# Antibody Fv variants against bacterial sigma 54 modulation protein / S30EA ribosomal protein

Target sequence: MIIQVNTDKNIASNEELVGQIEAAVESNLRHFRDQITRVEVHFSDENSHKGGKPDKRCLMEARLEGRQPVAVTHLAGTVSEAVGGAAKKMKASLDSALGKLGKH

Starting Fv, with heavy (HC) and light (LC) chains each numbered sequentially: VH: EVQLVQSGAEVKKPGASVKVSCKASGYTFTESAMHWVRQAPGQGLEWIGGIIPEFGFMFYRRKFQGRVTMTADTSTSTVYMELSSLRSEDTAVYYCARLDLETGVPDYWGQGTLVTVSS VL: DVQVTQSPSSLSASVGDRVTITCRSSESIDESDPDNGLSWYLHKPGKAPQLLIYEISKRASGVPDRFSGSGSGTDFTLTISSLQPEDFATYYCQQLTMFLGTFGQGTKVEIK

A model of the two together, with the target as the first chain:
């Protein structure tokens, strides 16, 4: 399973932080590693819109072997909450998609 | 009032595992992260990792990846940290700490759990 | 890995003294990034750590105003304007991002 992390220009990123996001996503999706070929994780920060509301968006897309990709989004006040919520939605979508076909 | 109550002291042999619990009260358990920090004798504080109970999302310091597992039970408002393949240098006091949503840092801490690893 | 270095490792002081502890991070902390912060803790033997300062300069609830934090970029300070008997402890700075927490090695403040 390959994990790719992308941030927009308004989110501070560096090699170490990207590596930690990759490790956390891999660990949290490990149960599905045999079905996932790639996970793309995109962060956007909408703080430039001058809001006090949650402004971090995580878009997560899982590419599956022999199936259509699954994509989810989550909006939260921090990057960690955004990716955590996206990962939960991804787990639920993969359980539904793969569990039903495999007689889960 | 926020309280974090940890399980009692443990004595373990090298190679064993330990599971420390942290029961939370006085706040909405699912709206915060829980971090784990340890202090070995004569050493400073060392961050281990954390979990976001609402999402079951865990994140670990690289040093501990492969040896640590964190879980949360929302029905009992309890977080668990399990450390496996114990070594003598894992002897430490282990703290859970709530990550406050407003400050973004650990503001309330448990009382600590002494884990002693000895032959 | 982010590295956080405190100075000094220990100091001796008297009640009423002004104490300054410094913390240097290997990575710059941008104050406009809410996911990257610098905090200060007090820790006494046998007790849990206590949050003093968050977001570089904000005092936690119930923390006396003799404690102040300042700094920018990679260099940060904790100042105790008039040391009290209860302030003899070990102090830690921490840089915390969403998936990486790093404590400084600690500064022990001892009675002279």
């Amino acid at each position: 399973m390959i994990i790719q992390v992308n941030t927009d220009k308004n989110i501070a990123s560096n090699e170490e932080l990207v590596g930690q996001i990759e490790a956390a996503v891999e660990s949290n999706l490990r149960h599905f590693r045999d079905q996932i070929t790639r996970v793309e994780v995109h962060f956007s920060d909408e703080n430039s819109h001058k809001g006090g509301k949650p402004d971090k968006r995580c878009l997560m897309e899982a590419r599956l072997e022999g199936r259509q990709p699954v994509a989810v989004t989550h909006l939260a006040g921090t990057v960690s909450e955004a990716v955590g919520g996206a990962a939960k939605k991804m787990k639920a979508s993969l359980d539904s998609a793969l569990g039903k076909l495999g007689k889960h | 009032e926020v309280q974090l109550v940890q399980s009692g002291a443990e004595v373990k042999k090298p190679g064993a595992s330990v599971k420390v619990s942290c029961k939370a009260s006085g706040y909405t358990f699912t709206e915060s992260a829980m971090h784990w920090v340890r202090q070995a004798p004569g050493q400073g504080l060392e961050w281990i990792g954390g979990i976001i109970p609402e999402f079951g999302f865990m994140f670990y310091r690289r040093k501990f990846q492969g040896r640590v597992t964190m879980t949360a039970d929302t029905s009992t408002s309890t977080v668990y940290m399990e450390l496996s393949s114990l070594r003598s240098e894992d002897t430490a006091v282990y703290y859970c700490a709530r990550l406050d949503l407003e400050t973004g840092v650990p503001d309330y801490w448990g009382q600590g759990t002494l884990v002693t690893v000895s032959s | 890995d982010v590295q956080v270095t405190q100075s000094p490792s220990s100091l001796s002081a008297s009640v009423g003294d002004r104490v300054t502890i410094t913390c240097r991070s290997s990575e710059s902390i941008d104050e406009s990034d809410p996911d990257n912060g610098l905090s200060w803790y007090l820790h006494k033997p046998g007790k849990a750590p206590q949050l003093l300062i968050y977001e570089i300069s904000k005092r936690a609830s119930g923390v006396p105003d003799r404690f102040s934090g300042s700094g920018s970029g990679t260099d940060f300070t904790l100042t105790i304007s008039s040391l009290q008997p209860e302030d003899f402890a070990t102090y830690y700075c921490q840089q915390l991002t969403m998936f990486l927490g790093t404590f400084g090695q600690g500064t022990k403040v001892e009675i002279k």

None of these binders has been made or assayed; all structures and binding effects are predictions.

## 1. HC Met58Pro + HC Leu101Pro

The starting design is the first reference. Its HC Met58, in CDR-H2, rests against target Asn28 and forms a backbone hydrogen bond to it, while HC Leu101, in CDR-H3, only grazes target Glu81. The predicted verdict on the double change: destabilizing for binding.

The variant cannot be placed reliably on the target. Proline restricts the backbone and lacks an amide hydrogen, so either change could disturb its loop. Neither is carried forward.

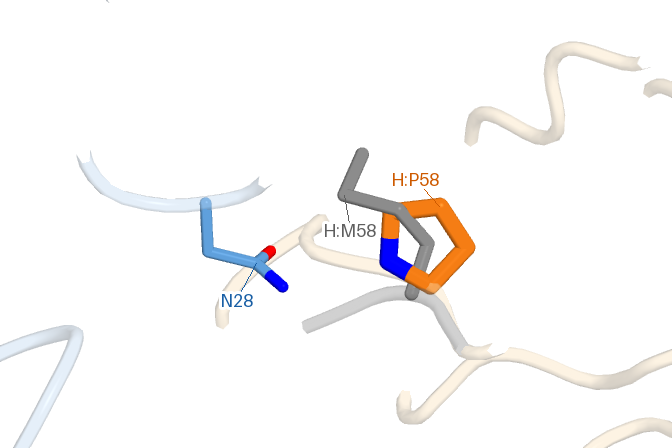
HC Met58Pro near target Asn28, overlaid on the reference pose, with the old side chain gray, the new one orange and target residues blue. Here and below, any dashes link polar atoms that lie close in one sampled model; some don't hold up in repeat predictions, and the text doesn't count them.

## 2. HC Phe55Asn + LC Asp33Leu

HC Phe55, in CDR-H2, lies across target His74, Glu81, Gly84, Gly85 and Lys88. LC Asp33, in CDR-L1, just brushes target Ala12. In this model, the two changes appear to leave the binder worse at binding the target.

No dependable pose emerges, and the reference stays. A small polar asparagine would probably cover the two helical glycines less well than a phenyl ring does, though the LC change may contribute.

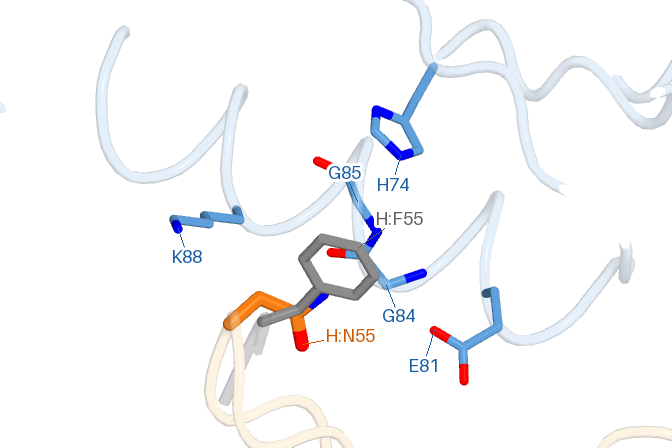
HC Phe55Asn with target His74, Glu81, Gly84, Gly85 and Lys88.

## 3. HC Phe57Ser + HC Leu101Arg

HC Phe57, in CDR-H2, bridges two target helices, touching Ala24 and Asn28 on one and Val83, Gly84 and Ala87 on the other. HC Leu101 sits at the edge of target Glu81. For this variant, the interface is predicted to bind worse.

Its contacts are uncertain, and it is dropped. Serine would plausibly leave a largely nonpolar patch unfilled, but its effect cannot be separated from the arginine's.

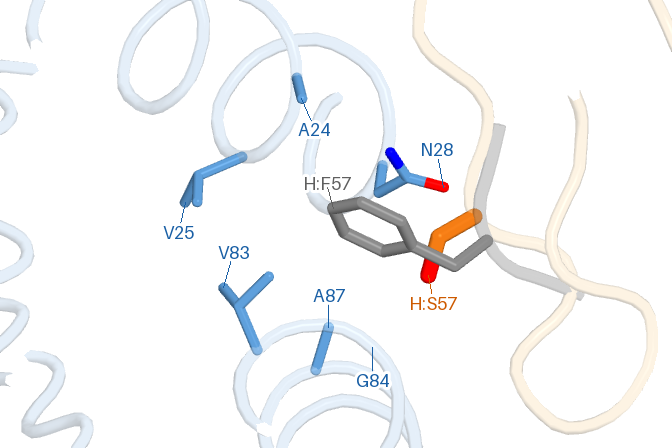
HC Phe57Ser overlaid on the reference pose, with target Ala24, Asn28, Val83, Gly84 and Ala87.

## 4. HC Leu101Pro

This change alone replaces the CDR-H3 leucine that grazes target Glu81. What it is predicted to do to binding, relative to the reference, is improve it.

HC Pro101 makes no persistent target contact, and LC Phe99 loses its packing against target Gln20, so the contacts do not explain the gain. Proline may favor a useful loop shape. The result also points to HC Met58Pro as the liability in design 1. Design 4 becomes the reference.

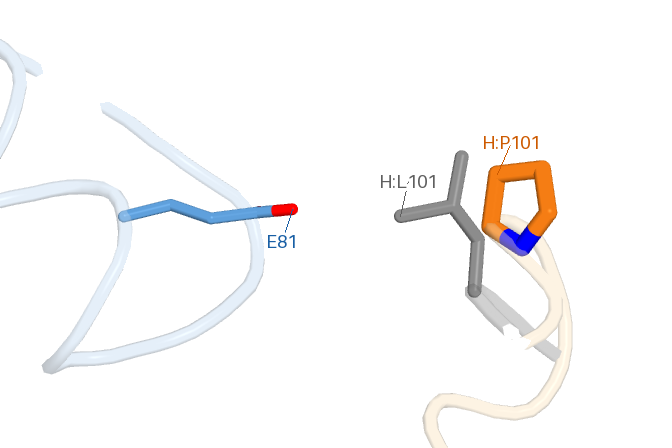
HC Leu101Pro beside target Glu81.

## 5. LC Phe99His

LC Phe99, in CDR-L3, nestles against target Ile21, Ser80 and Val83, spanning both helices. Following the change to histidine, predicted affinity decreases sharply from that of the reference.

The new contacts cannot be assigned with confidence. Histidine keeps a flat ring but is smaller and more polar, which probably suits the isoleucine and valine poorly. The change is discarded.

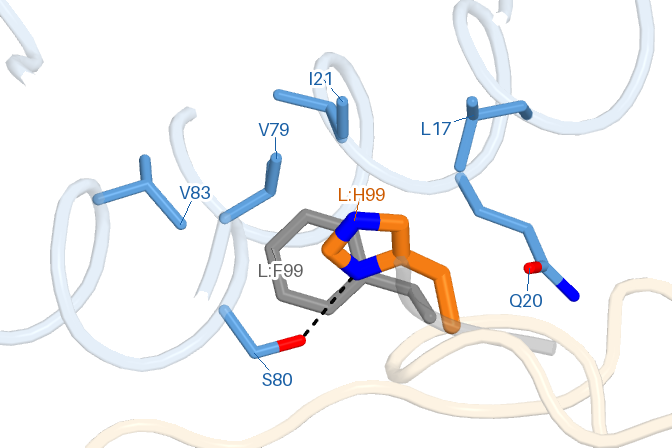
LC Phe99His among target Leu17, Gln20, Ile21, Val79, Ser80 and Val83.

## 6. LC Phe99Arg

Arginine now replaces the same ring against target Ile21, Ser80 and Val83. Carrying this change, the binder forms a modelled interaction far weaker than that of the reference.

There is no trustworthy pose. Burying a charge among hydrocarbon side chains is costly, and together with design 5 this suggests that the site prefers a nonpolar residue. LC Phe99 stays.

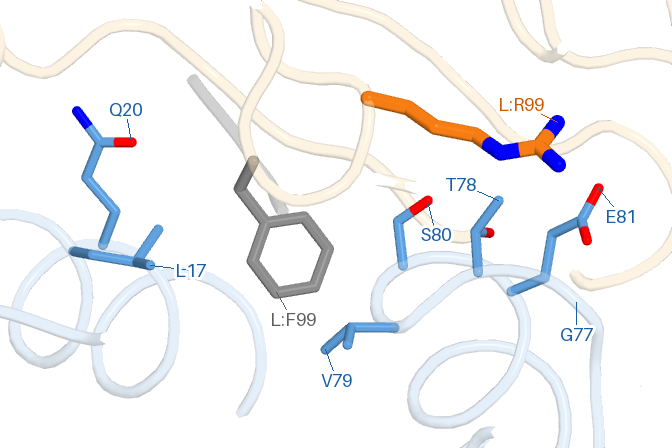
LC Phe99Arg overlaid on the reference pose, with target Leu17, Gln20, Val79 and Ser80.

## 7. HC Ile52His

HC Ile52, in CDR-H2, leans on target Ser80, near the start of a helix. The computed verdict on histidine here: strongly destabilizing for binding.

The binding geometry is left unresolved. Such a modest contact hardly explains so large a loss; perhaps the wider, polar ring also unsettles the loop that presents HC Phe55 and HC Phe57. The isoleucine is retained.

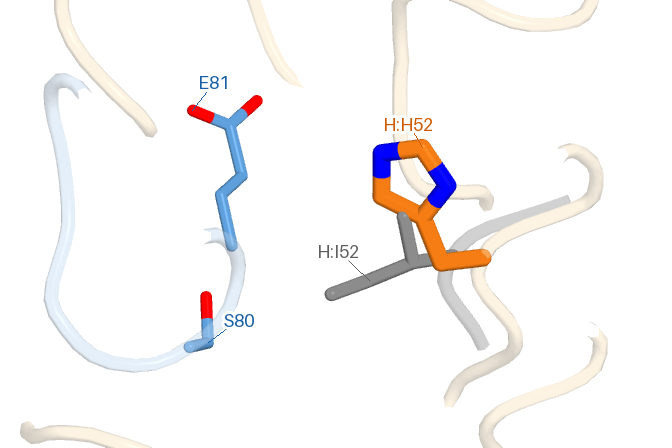
HC Ile52His beside target Ser80 and Glu81.

## 8. HC Glu54Asp + LC Ser32Thr

HC Glu54, in CDR-H2, hydrogen-bonds through its backbone to target Lys88. LC Ser32, in CDR-L1, has no lasting target contact. In this model, the pair appears to leave the binder much worse at binding.

No clear pose results, and the old contacts offer little explanation, since aspartate keeps both the charge and the backbone groups. The shorter acid or the branched threonine might alter a loop's shape. Design 4 remains the reference.

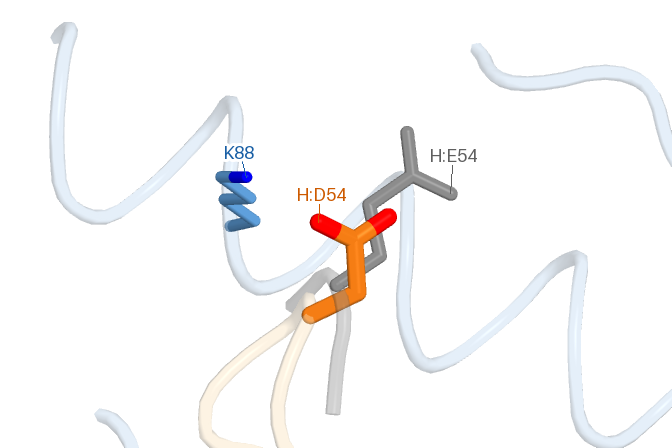
HC Glu54Asp beside target Lys88.

## 9. HC Phe57Trp

This change enlarges the ring that sits among target Ala24, Asn28, Val83, Gly84 and Ala87. For the tryptophan variant, the interface is expected to bind far worse.

Where the indole would settle is uncertain. The space between the helices probably fits a phenyl ring closely, so that being aromatic is not enough. The change is not kept.

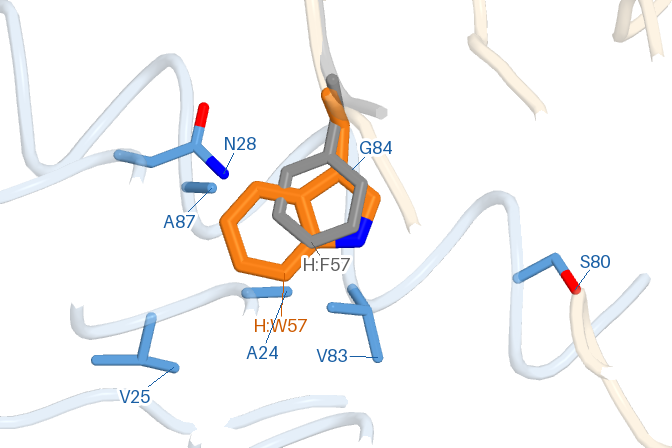
HC Phe57Trp with target Ala24, Asn28, Val83, Gly84 and Ala87.

## 10. HC Phe55Glu

An acid replaces the ring covering target His74, Glu81, Gly84, Gly85 and Lys88. What this does to computed binding, relative to the reference, is greatly reduce it.

No reliable contacts can be read. Glutamate could in principle pair with target Lys88, but it gives up the flat nonpolar face over the glycines and may be repelled by target Glu81. The reference is unchanged.

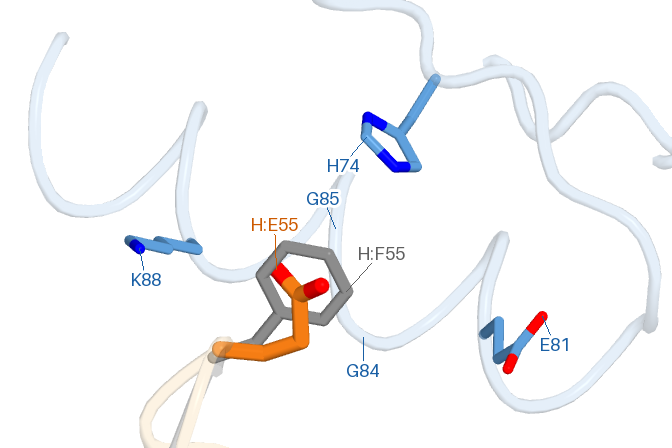
HC Phe55Glu with target His74, Glu81, Gly84, Gly85 and Lys88.

## 11. HC Glu54Arg + HC Phe57Pro

Both changes fall in CDR-H2, where the HC Glu54 backbone bonds to target Lys88 and HC Phe57 bridges the helices around target Ala24 and Gly84. Following them, predicted affinity falls steeply.

The complex has no well-defined arrangement. Arginine would bring positive charge near target Lys88, while proline removes a ring and constrains the loop. Either could be responsible, and both are dropped.

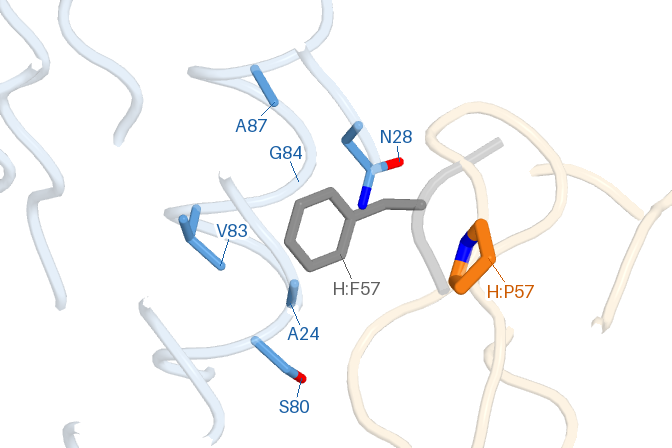
HC Phe57Pro overlaid on the reference pose, with target Ala24, Asn28, Val83, Gly84 and Ala87.

## 12. LC Asp35Trp

LC Asp35, in CDR-L1, touches target Thr78 and hydrogen-bonds to the backbone of target Val79. Carrying tryptophan here, the binder forms an interaction predicted to be much weaker than that of the reference.

The variant cannot be positioned with confidence. A small acid suits the exposed backbone amides at the start of a helix, whereas tryptophan cannot accept the same bond and may be too bulky. The aspartate stays.

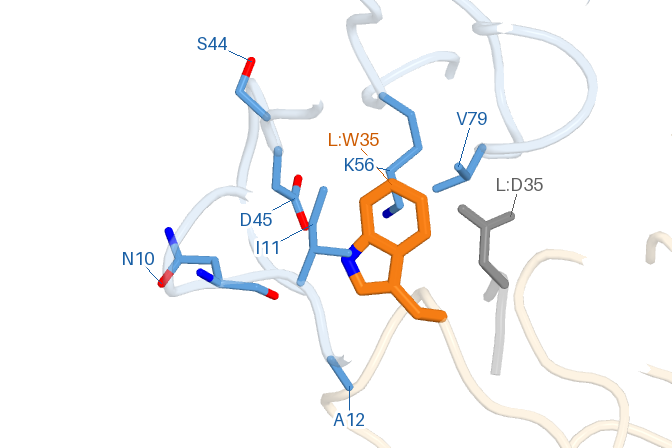
LC Asp35Trp overlaid on the reference pose, with target Asn10, Ile11, Ala12, Ser44, Asp45, Lys56 and Val79.

## 13. HC Phe55Trp + LC Ser32Thr

HC Phe55 covers target Gly84, Gly85 and their neighbors, while LC Ser32 holds no steady contact. The modelled verdict on this pair: strongly destabilizing for binding.

No convincing pose is found. The indole may be too large for the space between target Glu81 and Lys88. However, LC Ser32Thr also appears in design 8 and could contribute to both losses. Neither change is kept.

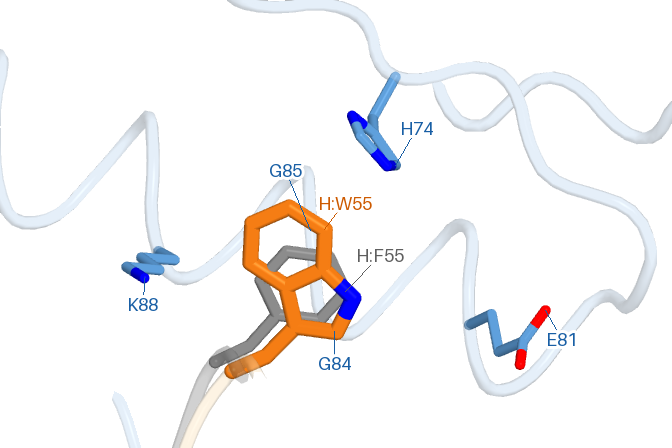
HC Phe55Trp with target His74, Glu81, Gly84, Gly85 and Lys88.

## 14. HC Phe57Leu + LC Ser32His

Leucine replaces the ring touching target Ala24, Asn28, Val83, Gly84 and Ala87, and histidine replaces a serine with no regular target partner. In this model, the changes appear to leave the binder far worse at binding.

The new contacts are unclear. Leucine is hydrophobic but may lack the ring's reach and flatness; the histidine's share is unknown. Design 4 stays the reference.

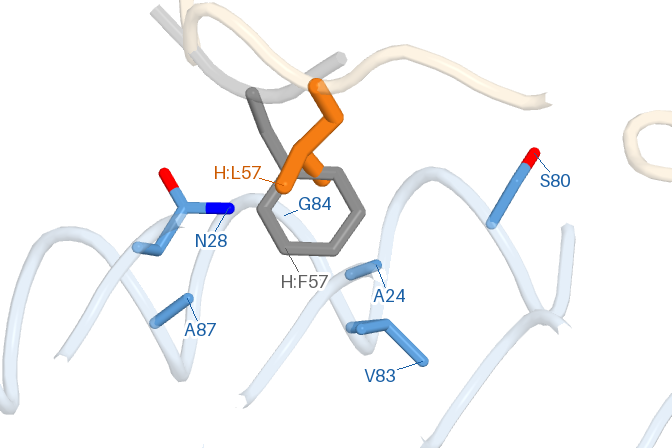
HC Phe57Leu with target Ala24, Asn28, Ser80, Val83, Gly84 and Ala87.

## 15. HC Phe55Tyr + HC Met58Pro

In the reference, HC Phe55 lies over the target's glycine pair and HC Met58 rests against target Asn28. For this variant, the interface is predicted to bind much worse.

Its pose is uncertain, and it is set aside. Designs 1 and 4 already implicate HC Met58Pro, which may distort CDR-H2, so the loss says little about the tyrosine hydroxyl itself.

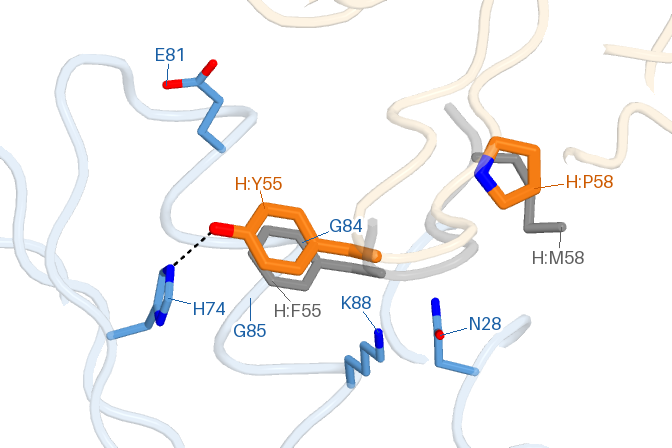
HC Phe55Tyr + HC Met58Pro with target Asn28, His74, Glu81, Gly84, Gly85 and Lys88.

## 16. HC Phe55His + HC Phe57Tyr

Both CDR-H2 phenylalanines touch target Gly84, with HC Phe55 extending to target Lys88 and HC Phe57 to target Asn28. What replacing them is expected to do to binding is reduce it severely.

No secure placement emerges. Both new rings bring polar groups to surfaces that seem to prefer plain hydrocarbon, though this design cannot apportion the loss. The reference stands.

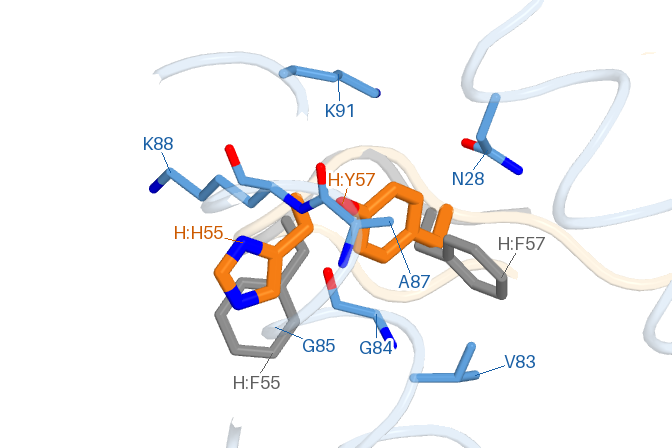
HC Phe55His + HC Phe57Tyr overlaid on the reference pose, with target Asn28, Val83, Gly84, Gly85, Ala87, Lys88 and Lys91.

## 17. HC Pro106Leu + HC Asp107Ser

HC Pro106 and HC Asp107 lie at the end of CDR-H3, and neither consistently touches the target. Following these changes, predicted affinity increases greatly over that of the reference.

The new residues make no steady target contact either. Elsewhere, framework HC Gln65 gains a hydrogen bond to target Ser27, LC Val2 packs against target Glu16, and LC Glu27 comes close to that same acid, a potentially repulsive pairing. HC Ile52 loses target Ser80, and LC Asp35 loses target Thr78 and Val79.

These mixed shifts do not clearly explain the gain. Reshaping the base of CDR-H3 may adjust how the two chains sit on the target, but neither change can be credited alone. Design 17 becomes the reference.

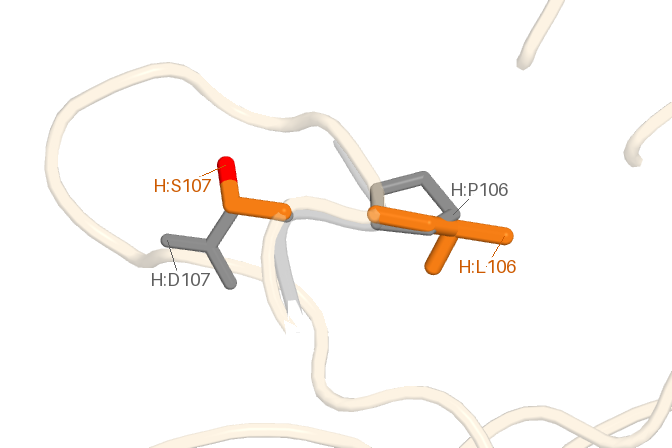
HC Pro106Leu + HC Asp107Ser, with the previous binder overlaid on the new pose and no target residue near enough to draw.

## 18. HC Phe55His

In the new reference, HC Phe55 contacts target Glu81, Gly84, Gly85 and Lys88. Carrying histidine instead, the binder forms a computed interaction far weaker than that of the reference.

HC His55 still touches target Gly84, Gly85 and Lys88 but loses Glu81, while LC Met98 gains contact with target Leu17. The smaller, more polar ring probably covers the patch less effectively, consistent with the glutamate result in design 10. The change is discarded.

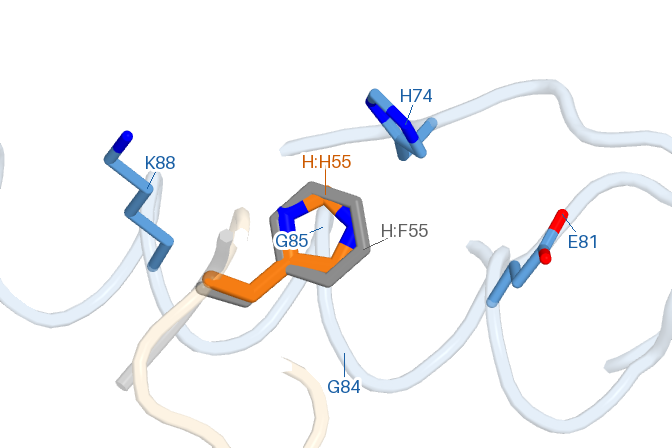
HC Phe55His with target His74, Glu81, Gly84, Gly85 and Lys88.

## The highest-ranked design

Design 17 ranks best, carrying HC Leu101Pro + HC Pro106Leu + HC Asp107Ser. It is predicted to bind far better than the start, with moderate confidence in the modelled interface.

Its sequence: VH: EVQLVQSGAEVKKPGASVKVSCKASGYTFTESAMHWVRQAPGQGLEWIGGIIPEFGFMFYRRKFQGRVTMTADTSTSTVYMELSSLRSEDTAVYYCARLDPETGVLSYWGQGTLVTVSS VL: DVQVTQSPSSLSASVGDRVTITCRSSESIDESDPDNGLSWYLHKPGKAPQLLIYEISKRASGVPDRFSGSGSGTDFTLTISSLQPEDFATYYCQQLTMFLGTFGQGTKVEIK

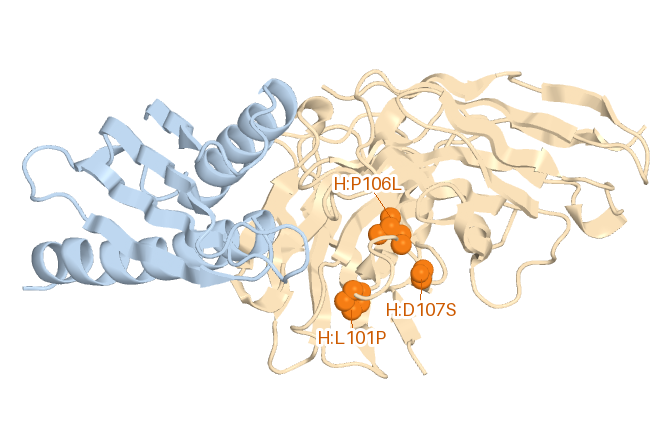
The whole final complex, with the target pale blue, the binder pale orange and side chains that differ from the start as orange spheres.

## What this target wants from a binder

The predictions favor nonpolar side chains fitted closely to two target helices. HC Phe55 covers target Gly84 and Gly85, HC Phe57 bridges target Ala24 and Ala87, and LC Phe99, alongside LC Met98, engages the surface around target Ile21 and Ser80. Phenylalanine is favored at all three aromatic positions. Single changes argue against histidine or glutamate at HC 55, tryptophan at HC 57, and histidine or arginine at LC 99; other replacements occur only in pairs.

Hydrogen bonds surround this core. The backbones of HC Glu54 and HC Met58 reach target Lys88 and Asn28, HC Gln65 reaches target Ser27, and LC Thr97 and the LC Phe99 backbone reach target Gln20. The LC Asp1 backbone bonds to target Glu16 despite their like charges.

The predictions also disfavor proline at HC 58, histidine at HC 52 and tryptophan at LC 35, although the last two positions lose their target contacts in the best design. They favor keeping the contact residues intact, supported by a CDR-H3 with HC Pro101 and the HC Leu106 and Ser107 pair, which appear to act indirectly.